# Side chains at a nanobody interface with a glutamyl-tRNA reductase dimerisation domain

The target is a tetrapyrrole biosynthesis glutamyl-tRNA reductase dimerisation domain-containing protein from the Parcubacteria group, and the binder is a nanobody. Every structure and every binding result in these notes is a computer prediction; nothing here was measured in a laboratory. Residues are numbered sequentially along each chain as shown.

Target sequence: MPTQIEQDILKELGIDSLPPERQEEVLTAMTEAVLKRIILRLVETLADEKRTQLEEVGHSGDSAKISQFLADNIPNYEELVREEAVKFKKDMQIMVDGLLA

Starting nanobody, the first reference: QVQLQESGGGTVQPGGSLKLSCSAAPEISSSIKVMGWFRQAPGQEREFVAGIQLLFGLTYYADSVKGRFTISRDNAMNAVYLQMNSVKAEDTAVYYCAAQRRSGLFIRTSYIAYWGQGTQVTVSS

In silico complex, binder last:
């Protein structure tokens, strides 16, 4: 069963009446899209020589190592992440319309 | 063995504060993507309280605790905390830590791979 937050998002997007499998598909796609946009924002902030290092650390899959790398190289990265998530929220309806089309 | 361990529970007066901690065992900490807190009062179903996407620190809350509770994580990504402020009698419950390996922003009950054993929080005057 979706969490209360997920239920609220589904209602806001007008898709809470879709079959559960479709709701899951939309929520998953939204998550992947926002995470991708956050990663792109962070890569754009890094110096070129650090981008290869981020790719190497990222392949480890270890969230603590990735977070430490970001904190060391982008001291305010959590603020940048929050800003990008807010921007994505404004774009949510466009993304959902594209997925359902 | 114990993969998630809660601590910090106890008795607190209404309007008071309490901080809960949850530690993930080293063998699972690198695989966990989302963590959260749930709670269960006697005779009720377990309900979502707060969650955090570990890599980016994105947080979200149940409406009943928004503005009063804060979830956070340590830099090593092997522990999460729940700061409970302005507590009410309705916050009395066993609090459970939960962890999800599946990527996502939000914790989903069906995707939870690990549950803690729970820690009692009692709000009484």
């Amino acid at each position: 069963m979706p969490t209360q937050i997920e239920q609220d998002i589904l209602k806001e997007l007008g898709i809470d009446s879709l079959p559960p499998e479709r709701q899951e598909e939309v929520l998953t796609a939204m998550t992947e899209a926002v995470l991708k946009r956050i990663i792109l924002r962070l890569v754009e902030t890094l110096a070129d020589e650090k981008r290869t290092q981020l790719e190497e650390v990222g392949h480890s899959g270890d969230s603590a190592k990735i977070s430490q790398f970001l904190a060391d190289n982008i001291p305010n990265y959590e603020e940048l992440v929050r800003e990008e998530a807010v921007k994505f929220k404004k774009d949510m309806q466009i993304m959902v319309d594209g997925l359902l089309a | 063995q114990v993969q998630l361990q809660e601590s910090g529970g106890g008795t607190v007066q209404p309007g008071g504060s309490l901080k809960l901690s949850c530690s993930a065992a080293p063998e699972i900490s690198s695989s966990i993507k989302v963590m959260g807190w749930f709670r269960q009062a006697p005779g009720q179903e377990r309900e979502f309280v707060a969650g955090i996407q570990l890599l980016f620190g994105l947080t979200y809350y149940a409406d009943s605790v928004k503005g009063r509770f804060t979830i956070s994580r340590d830099n090593a990504m092997n522990a999460v905390y729940l700061q409970m402020n302005s507590v009410k009698a309705e916050d009395t419950a066993v609090y459970y830590c939960a962890a999800q390996r599946r990527s996502g922003l939000f914790i989903r009950t069906s995707y939870i791979a690990y549950w803690g054993q729970g820690t009692q929080v009692t709000v009484s005057s």

## CDR3: residues 105 to 108

The first candidate carries a single mutation, L105M. In the reference, the binder's Leu105 sits in CDR3 and rests against the target's Val34, a helix residue. Methionine is also hydrophobic, but longer and more flexible. Computed binding stays level, so the reference is kept. Met105 still meets the target's Val34 and now also reaches Leu35 and Ile38. One hydrophobic side chain has replaced another, which probably explains why so little changes.

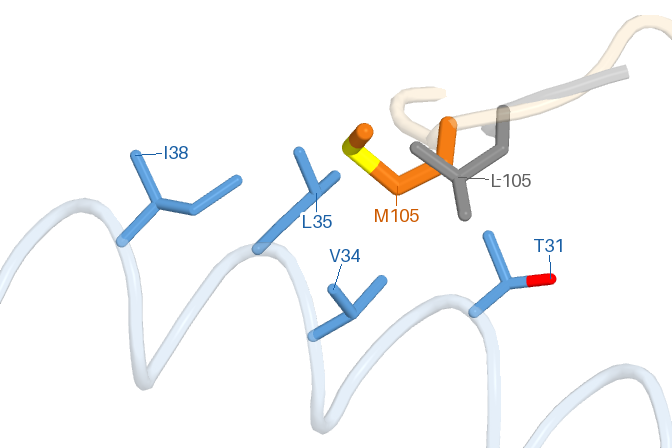
Close-up of L105M, with the old side chain in gray, the new one in orange and the target's Thr31, Val34, Leu35 and Ile38 in blue. Dashes in these pictures mark polar contacts in a single prediction; only those that persist from model to model count as bonds in the text.

The next candidate is R108I. The binder's Arg108, also in CDR3, forms salt bridges with two acidic residues of the target, Glu6 and Glu24, and lies against Glu6 as well. Isoleucine can't form a salt bridge. Even so, the candidate is predicted to bind about as well as the reference, which stays in place. Ile108 keeps some contact with the target's Glu6. Elsewhere, the binder's Phe38 now meets Thr3, its Phe106 meets Thr31, and the backbone of its Thr109 hydrogen-bonds to Glu6. These gains may make up for the lost charge pairing.

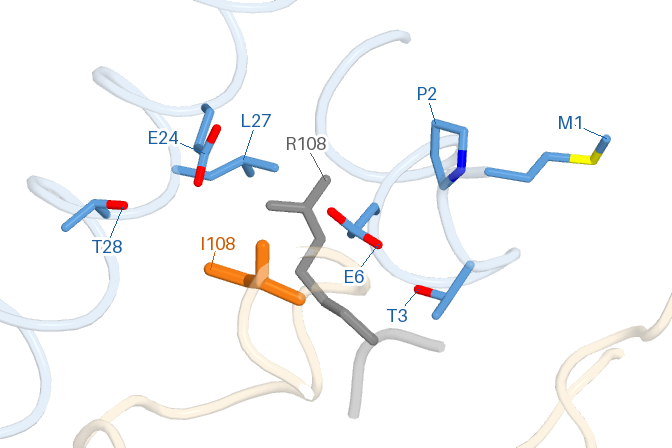
Close-up of R108I, with the target's Met1, Pro2, Thr3, Glu6, Glu24, Leu27 and Thr28.

One position back, the mutation is I107M. The binder's Ile107 is at most a marginal neighbour of the target's Thr3. Computed binding goes down, and the reference is unchanged. The model gives no reliable placement for this candidate, so there are no new contacts to read. With so little contact to lose in the first place, the interface doesn't explain the drop.

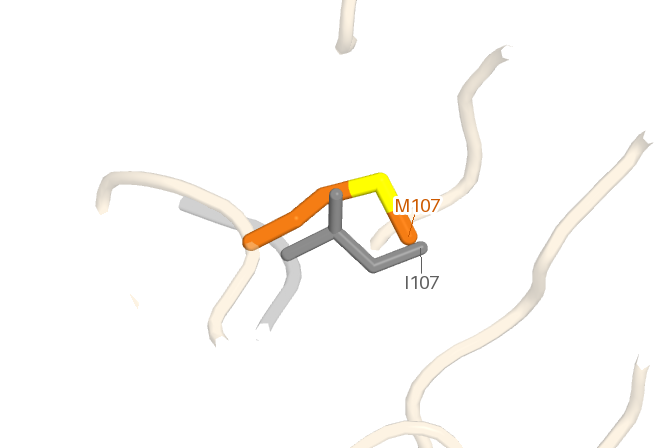
Close-up of I107M, with no target residue close enough to be drawn.

## CDR2: residues 55 to 60

Now to CDR2 and the mutation F56K. The binder's Phe56 lies among four hydrophobic residues of the target: Leu35, Ile38, Leu42 and Val81. Lysine brings a positive charge to the same place. The candidate is predicted to bind far worse, and the reference stands. No dependable pose comes out of the calculation. The likely reason is that a charged group is a poor substitute for an aromatic ring among hydrophobic side chains.

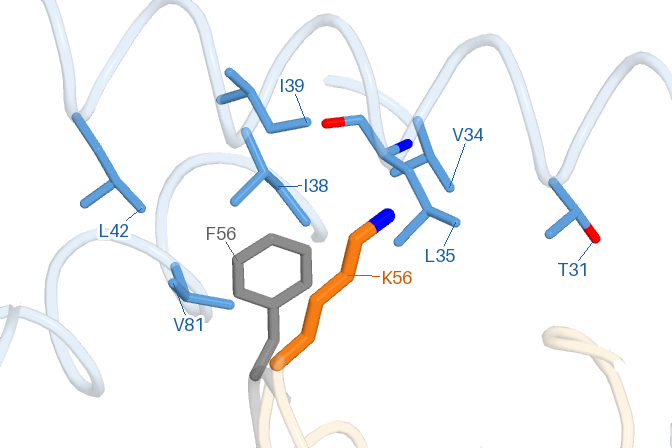
Close-up of F56K laid onto the reference's pose, with the target's Thr31, Val34, Leu35, Ile38, Ile39, Leu42 and Val81.

Three mutations come together in the next candidate: L55W, Y60F and R108L. In the reference, the binder's Leu55 touches the target's Ile66, its Tyr60 touches Ile5, and its Arg108 makes the salt bridges to Glu6 and Glu24. The combination is predicted to bind worse, so none of it is carried forward. The predicted complex is too uncertain to give contacts for any of the three new residues. Nor can the blame be assigned: R108I has already shown that losing the arginine's charge can be tolerated, but leucine is not isoleucine, and the other two changes are untested alone.

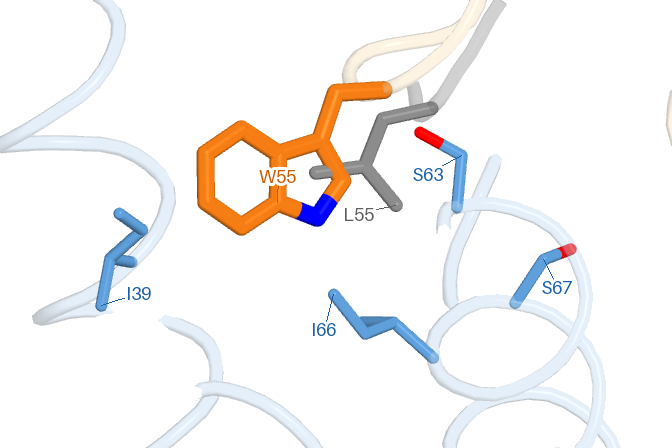
Close-up of L55W laid onto the reference's pose, with the target's Ile39, Ser63, Ile66 and Ser67.

Position 56 returns with F56D. The same phenylalanine, in the same hydrophobic surroundings of Leu35, Ile38, Leu42 and Val81 on the target, is replaced by a short, negatively charged side chain. Computed binding falls a long way, and the reference remains. Again the placement can't be trusted. Lysine and aspartate carry opposite charges yet share this result, which suggests that the problem is charge or polarity here rather than its sign.

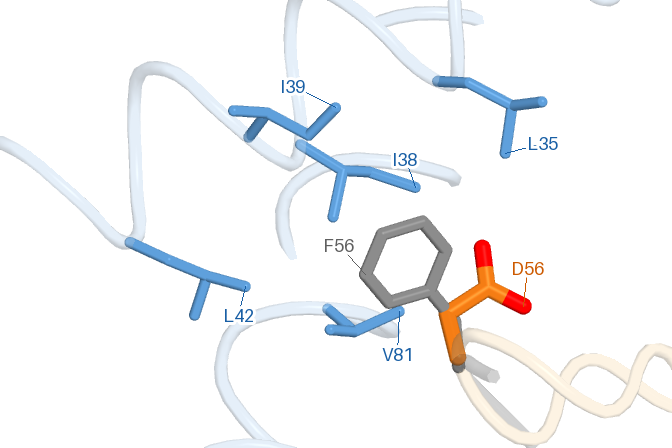
Close-up of F56D laid onto the reference's pose, with the target's Leu35, Ile38, Ile39, Leu42 and Val81.

Nearby in CDR2, the mutation is L58R. The binder's Leu58 sits against the target's Val81, a neighbour it shares with Phe56. Arginine is much larger and positively charged. This candidate, too, is predicted to bind far worse, and the reference is kept. The model finds no convincing arrangement for it. A charged side chain probably suits the hydrophobic Val81 less well than leucine does.

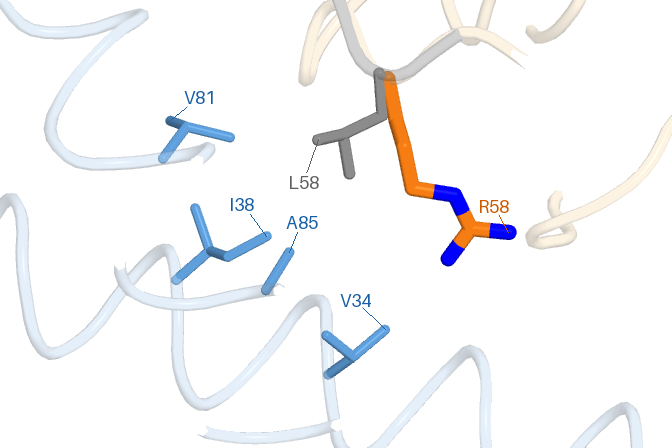
Close-up of L58R laid onto the reference's pose, with the target's Val34, Ile38, Val81 and Ala85.

## CDR3 again: residues 105 and 106

Back at position 105, the mutation is now L105F, which swaps the leucine beside the target's Val34 for a bulkier aromatic residue. There is no real change in predicted binding, and the reference holds. Phe105 stays against the target's Val34 and adds Thr31. As with methionine, hydrophobic character is preserved, and that seems to be enough to hold binding level.

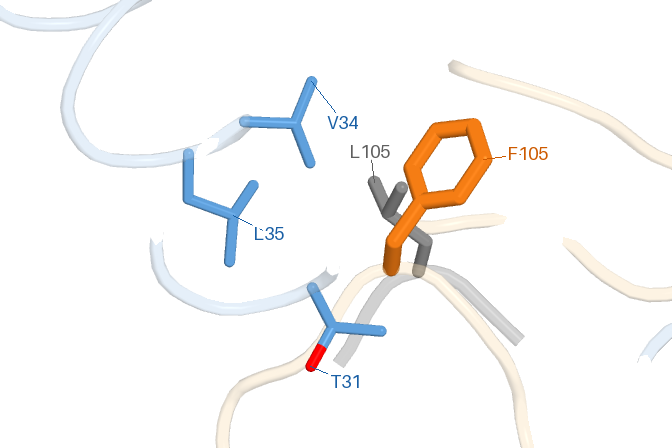
Close-up of L105F, with the target's Thr31, Val34 and Leu35.

Its neighbour is tested with F106T. The binder's Phe106 lies against two isoleucines of the target, Ile5 and Ile9. Threonine is smaller and can form hydrogen bonds. Computed binding is again about even, and the reference does not move. Thr106 keeps contact with the target's Ile5 and hydrogen-bonds to Thr3 and Glu6. Other parts of the interface shift as well: the binder's Arg73 loses its salt bridge with Glu78, for example, while the backbone of its Leu55 gains a hydrogen bond to Ser67. The new polar contacts may offset the lost aromatic surface.

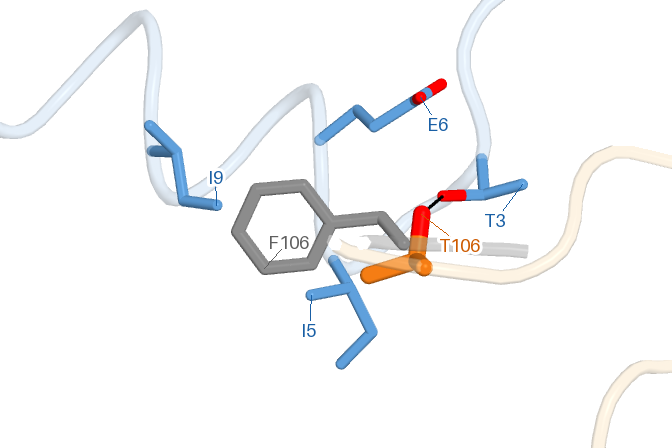
Close-up of F106T, with the target's Thr3, Ile5, Glu6 and Ile9.

## CDR1 joins in: residues 30 and 33

The next candidate combines S30K in CDR1, F56M in CDR2 and F106K in CDR3. The binder's Ser30 is only loosely near the target's Gly61, Asp62 and Ser63. Phe56 and Phe106 have the hydrophobic contacts already described. Together, the three mutations are predicted to bind far worse, and all are dropped. No trustworthy pose results. F56M keeps a hydrophobic side chain but removes the ring, while F106K puts a charge near isoleucines; either could contribute, but this candidate can't separate them.

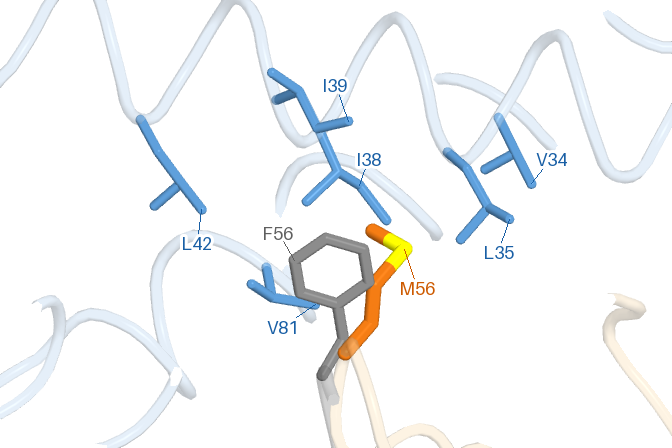
Close-up of F56M laid onto the reference's pose, with the target's Val34, Leu35, Ile38, Ile39, Leu42 and Val81.

Another triple follows: K33L in CDR1, with G104L and R108H in CDR3. The binder's Lys33 is just within reach of the target's Gly61 and Ser63, and its Gly104 is similarly marginal to Thr31. Arg108 still holds its salt bridges to Glu6 and Glu24. Computed binding goes down, and the reference survives intact. The modelled contacts are not secure enough to interpret, and the three effects remain entangled.

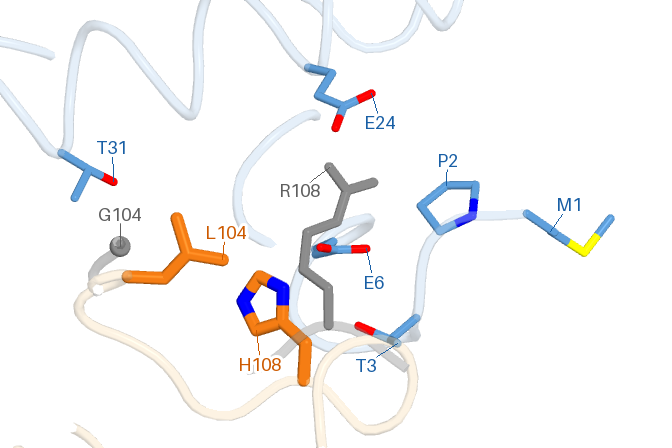
Close-up of R108H and G104L, with the target's Met1, Pro2, Thr3, Glu6, Glu24 and Thr31.

Position 33 is then changed alone, by K33M. The lysine at the edge of the target's Gly61 and Ser63 gives way to an uncharged, hydrophobic side chain. This candidate is predicted to bind better, and it becomes the new reference, so Met33 is carried forward. Met33 itself has only a slight contact with the target's Ser63. Elsewhere, the binder's Phe38 meets Thr3, its Leu105 adds Leu35, and the backbone of its Leu55 hydrogen-bonds to Tyr77; Phe56 loses Leu42 and Tyr111 loses its hydrogen bond to Glu24. The local contacts alone don't account for the gain.

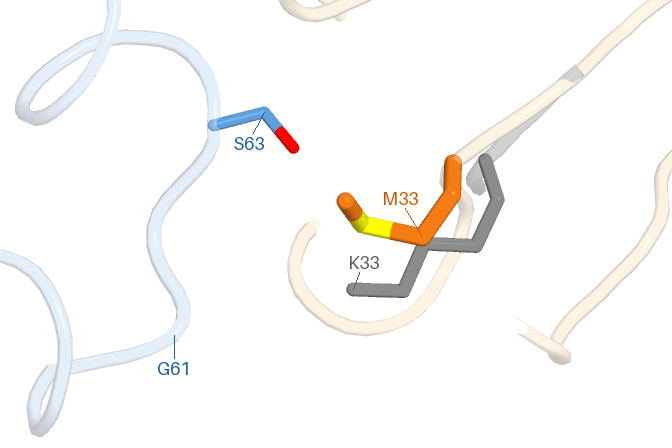
Close-up of K33M, with the target's Gly61 and Ser63.

## Residues 103 and 55, in CDR3 and CDR2

With Met33 in place, the mutation S103W enlarges a small CDR3 residue that lies at the margin of the target's Leu35. The candidate is predicted to bind worse, and the reference stays. Yet Trp103 does rest against the target's Leu35, and the binder's Thr109 gains a hydrogen bond to Glu6. More contact has not meant better computed binding. Tryptophan's bulk is a possible reason, though the contacts don't prove it.

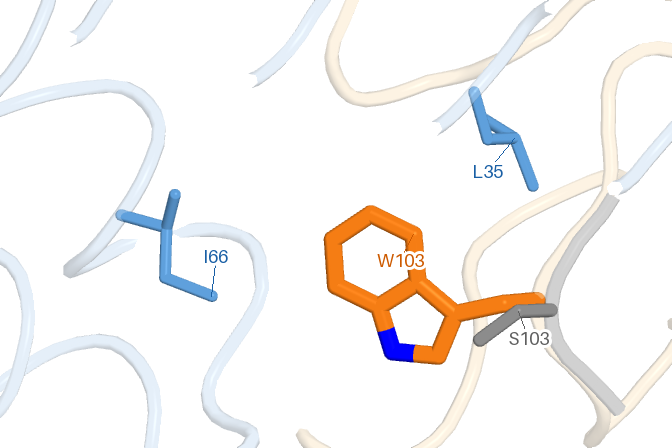
Close-up of S103W, with the target's Leu35 and Ile66.

L55V makes a much smaller change. In the current reference, the binder's Leu55 touches the target's Ile66 and Ser67, and its backbone hydrogen-bonds to Tyr77. Valine is hydrophobic too, but shorter. Computed binding goes up, and Val55 joins Met33 in the new reference. Val55 keeps the target's Ile66 and the backbone hydrogen bond to Tyr77, and it trades Ser67 for Ser63. The binder's Met33 now sits firmly against Gly61 and Ser63, while its Met77 gives up Ser63. A more compact hydrophobic residue probably suits this spot.

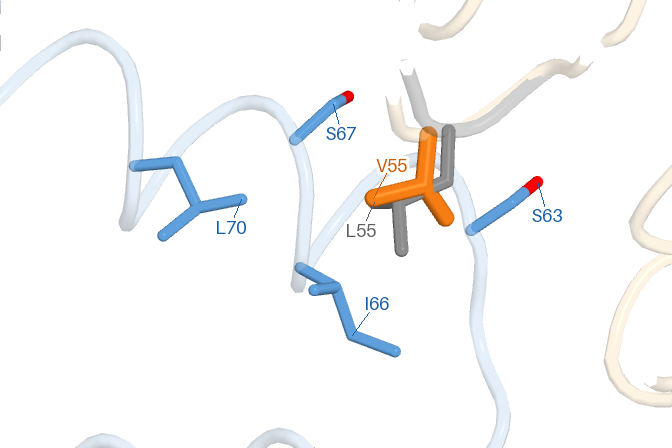
Close-up of L55V, with the target's Ser63, Ile66, Ser67 and Leu70.

Next come Q53N in CDR2 with S103L and A113D in CDR3. The binder's Gln53 and Ala113 have no lasting contact with the target, and Ser103 only skims Leu35. The candidate is predicted to bind better, and all three mutations enter the reference. Leu103 settles against the target's Leu35, while Asn53 and Asp113 still have no steady partner. The binder's Arg102 gains a salt bridge with Glu32, but its Arg73 loses its links to Tyr77 and Glu78. Leu103 offers the clearest new contact, but the improvement belongs to the set.

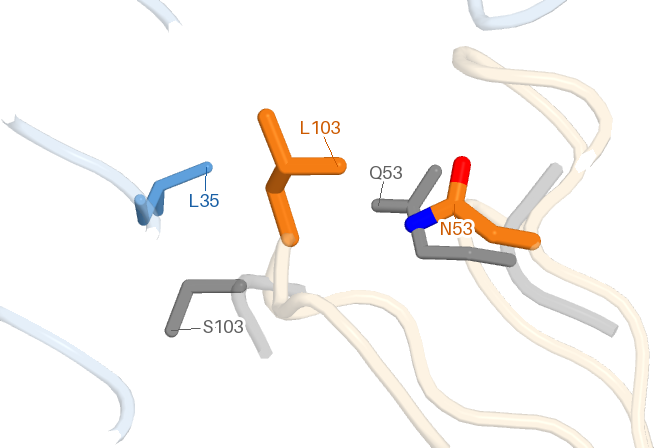
Close-up of S103L and Q53N, with the target's Leu35.

## CDR1 and CDR3 side by side: residues 30, 105, 106, 109 and 111

S30R and T109R are tried as a pair. The binder's Ser30 now touches the target's Asp62 and shares a backbone-to-backbone hydrogen bond with Ser63; the side chain of its Thr109 hydrogen-bonds to the backbone of Met1. Computed binding barely shifts, and the reference is retained. Arg30 forms a salt bridge with the target's Asp62, as opposite charges can, but Arg109 has only faint contacts, and the binder's Asp63 loses its contacts with Gln4. Gains and losses may roughly cancel.

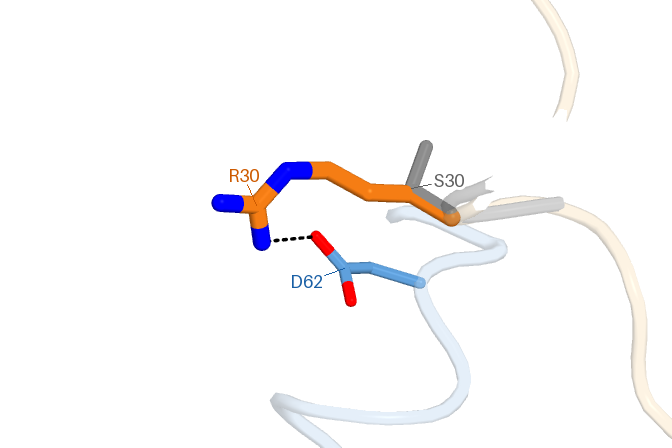
Close-up of S30R, with the target's Asp62.

Another pair, L105I and F106V, alters two adjacent CDR3 residues. The binder's Leu105 lies against the target's Val34, and its Phe106 against Ile5, Glu6, Ile9 and Thr31. The pair is predicted to bind better, and both mutations are carried into a new reference. Ile105 touches the target's Val34 and Ile38, whereas Val106 has no steady contact at all, and the salt bridge from the binder's Arg102 to Glu32 disappears. Ile105 keeps the hydrophobic match, but the pair was never split, so its share of the gain is unknown.

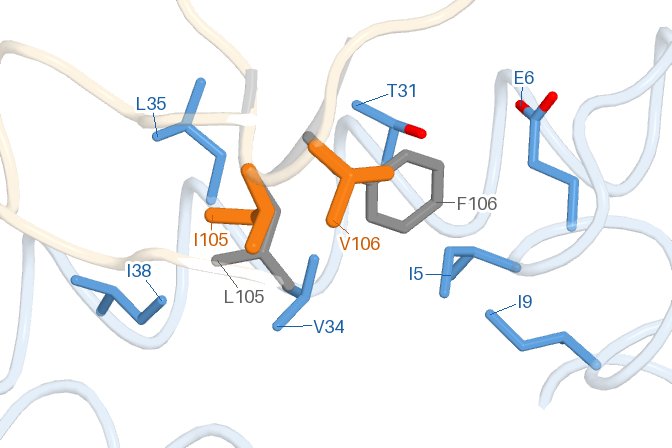
Close-up of L105I and F106V, with the target's Ile5, Glu6, Ile9, Thr31, Val34, Leu35 and Ile38.

Further along CDR3, the mutation is Y111H. The binder's Tyr111 has only light contact with the target's Thr28 and Thr31. Predicted binding is worse, and Tyr111 stays. His111 is no better anchored, lying loosely near the target's Glu24 and Thr28. Such small differences in contact don't explain the loss.

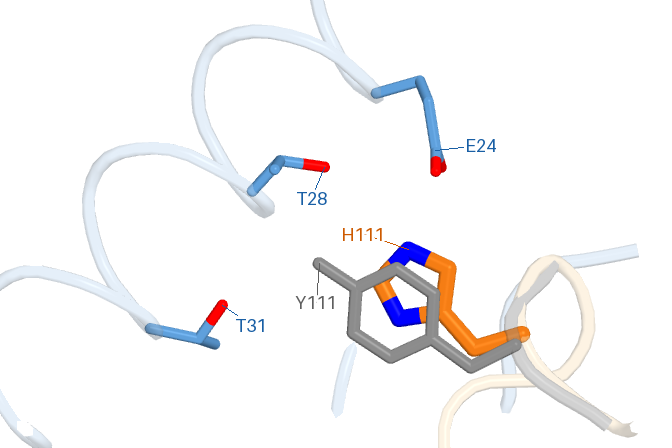
Close-up of Y111H, with the target's Glu24, Thr28 and Thr31.

S30G removes the side chain at position 30 altogether. In the reference, the binder's Ser30 is joined to the target's Ser63 by hydrogen bonds from its backbone. The candidate is predicted to bind about equally well, so the reference keeps Ser30. Gly30 retains those same backbone hydrogen bonds, which likely explains why the side chain can go.

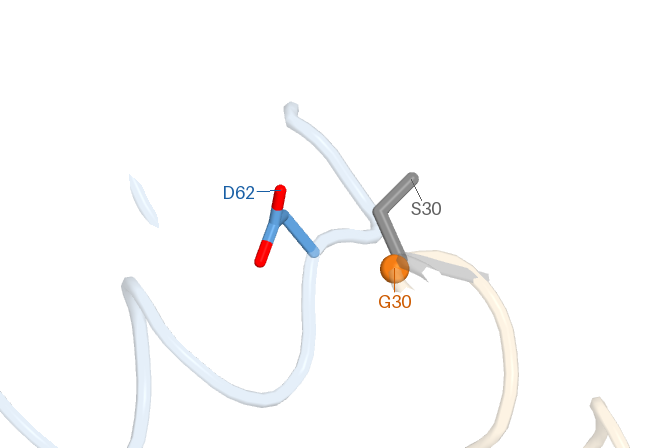
Close-up of S30G, with the target's Asp62.

## The final design

The best design overall is the reference left standing after S30G. It carries K33M, Q53N, L55V, S103L, L105I, F106V and A113D, and it is predicted to bind far better than the starting nanobody, through an interface modelled with confidence.

Final nanobody: QVQLQESGGGTVQPGGSLKLSCSAAPEISSSIMVMGWFRQAPGQEREFVAGINLVFGLTYYADSVKGRFTISRDNAMNAVYLQMNSVKAEDTAVYYCAAQRRLGIVIRTSYIDYWGQGTQVTVSS

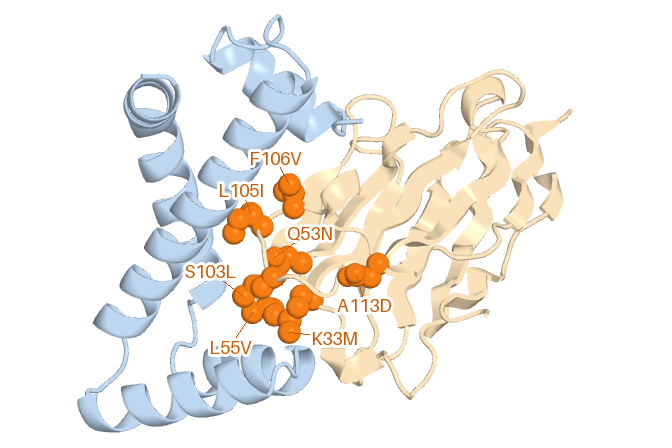
The whole final complex, with the target in pale blue, the binder in pale orange and the side chains that differ from the start as orange spheres.

## What this target wants from a binder

The predictions favor a hydrophobic core supplied by CDR2 and CDR3. The binder's Phe56 is its clearest element, lying against the target's Leu35, Ile38, Leu70 and Val81. Lysine or aspartate there is strongly unfavorable, and methionine fares no better in a triple that leaves its own effect unclear. Leu58, beside the target's Val81 and Arg82, should also stay hydrophobic, since arginine is predicted to be very costly. At position 55, compact valine is favored over leucine against the target's Ser63 and Ile66; tryptophan appears only in a losing triple.

In CDR3, position 105 wants a hydrophobic residue facing the target's Val34 and Ile38. Leucine, methionine and phenylalanine are computed to be nearly equivalent, and isoleucine arrives with a gain it shares with F106V. Position 106 is more permissive: threonine is tolerated, and valine belongs to that improved pair. At position 103, leucine meets the target's Leu35 within a successful triple, while tryptophan alone is unfavorable, so size deserves care. Ile107 and Tyr111 are best left alone, even though their contacts don't show why.

Polar contacts frame this core. The binder's Arg108 pairs with the target's Glu6 and Glu24, a sensible match of charges, but the result for isoleucine warns against calling it essential. In CDR1, methionine is favored over lysine at position 33, near the target's Gly61 and Ser63. At position 30 the backbone does the work, hydrogen-bonding to the target's Ser63, so the side chain matters little.

Above all, the predictions advise against placing charge among the target's hydrophobic helix residues, and against assuming that a larger side chain or an extra contact will improve binding.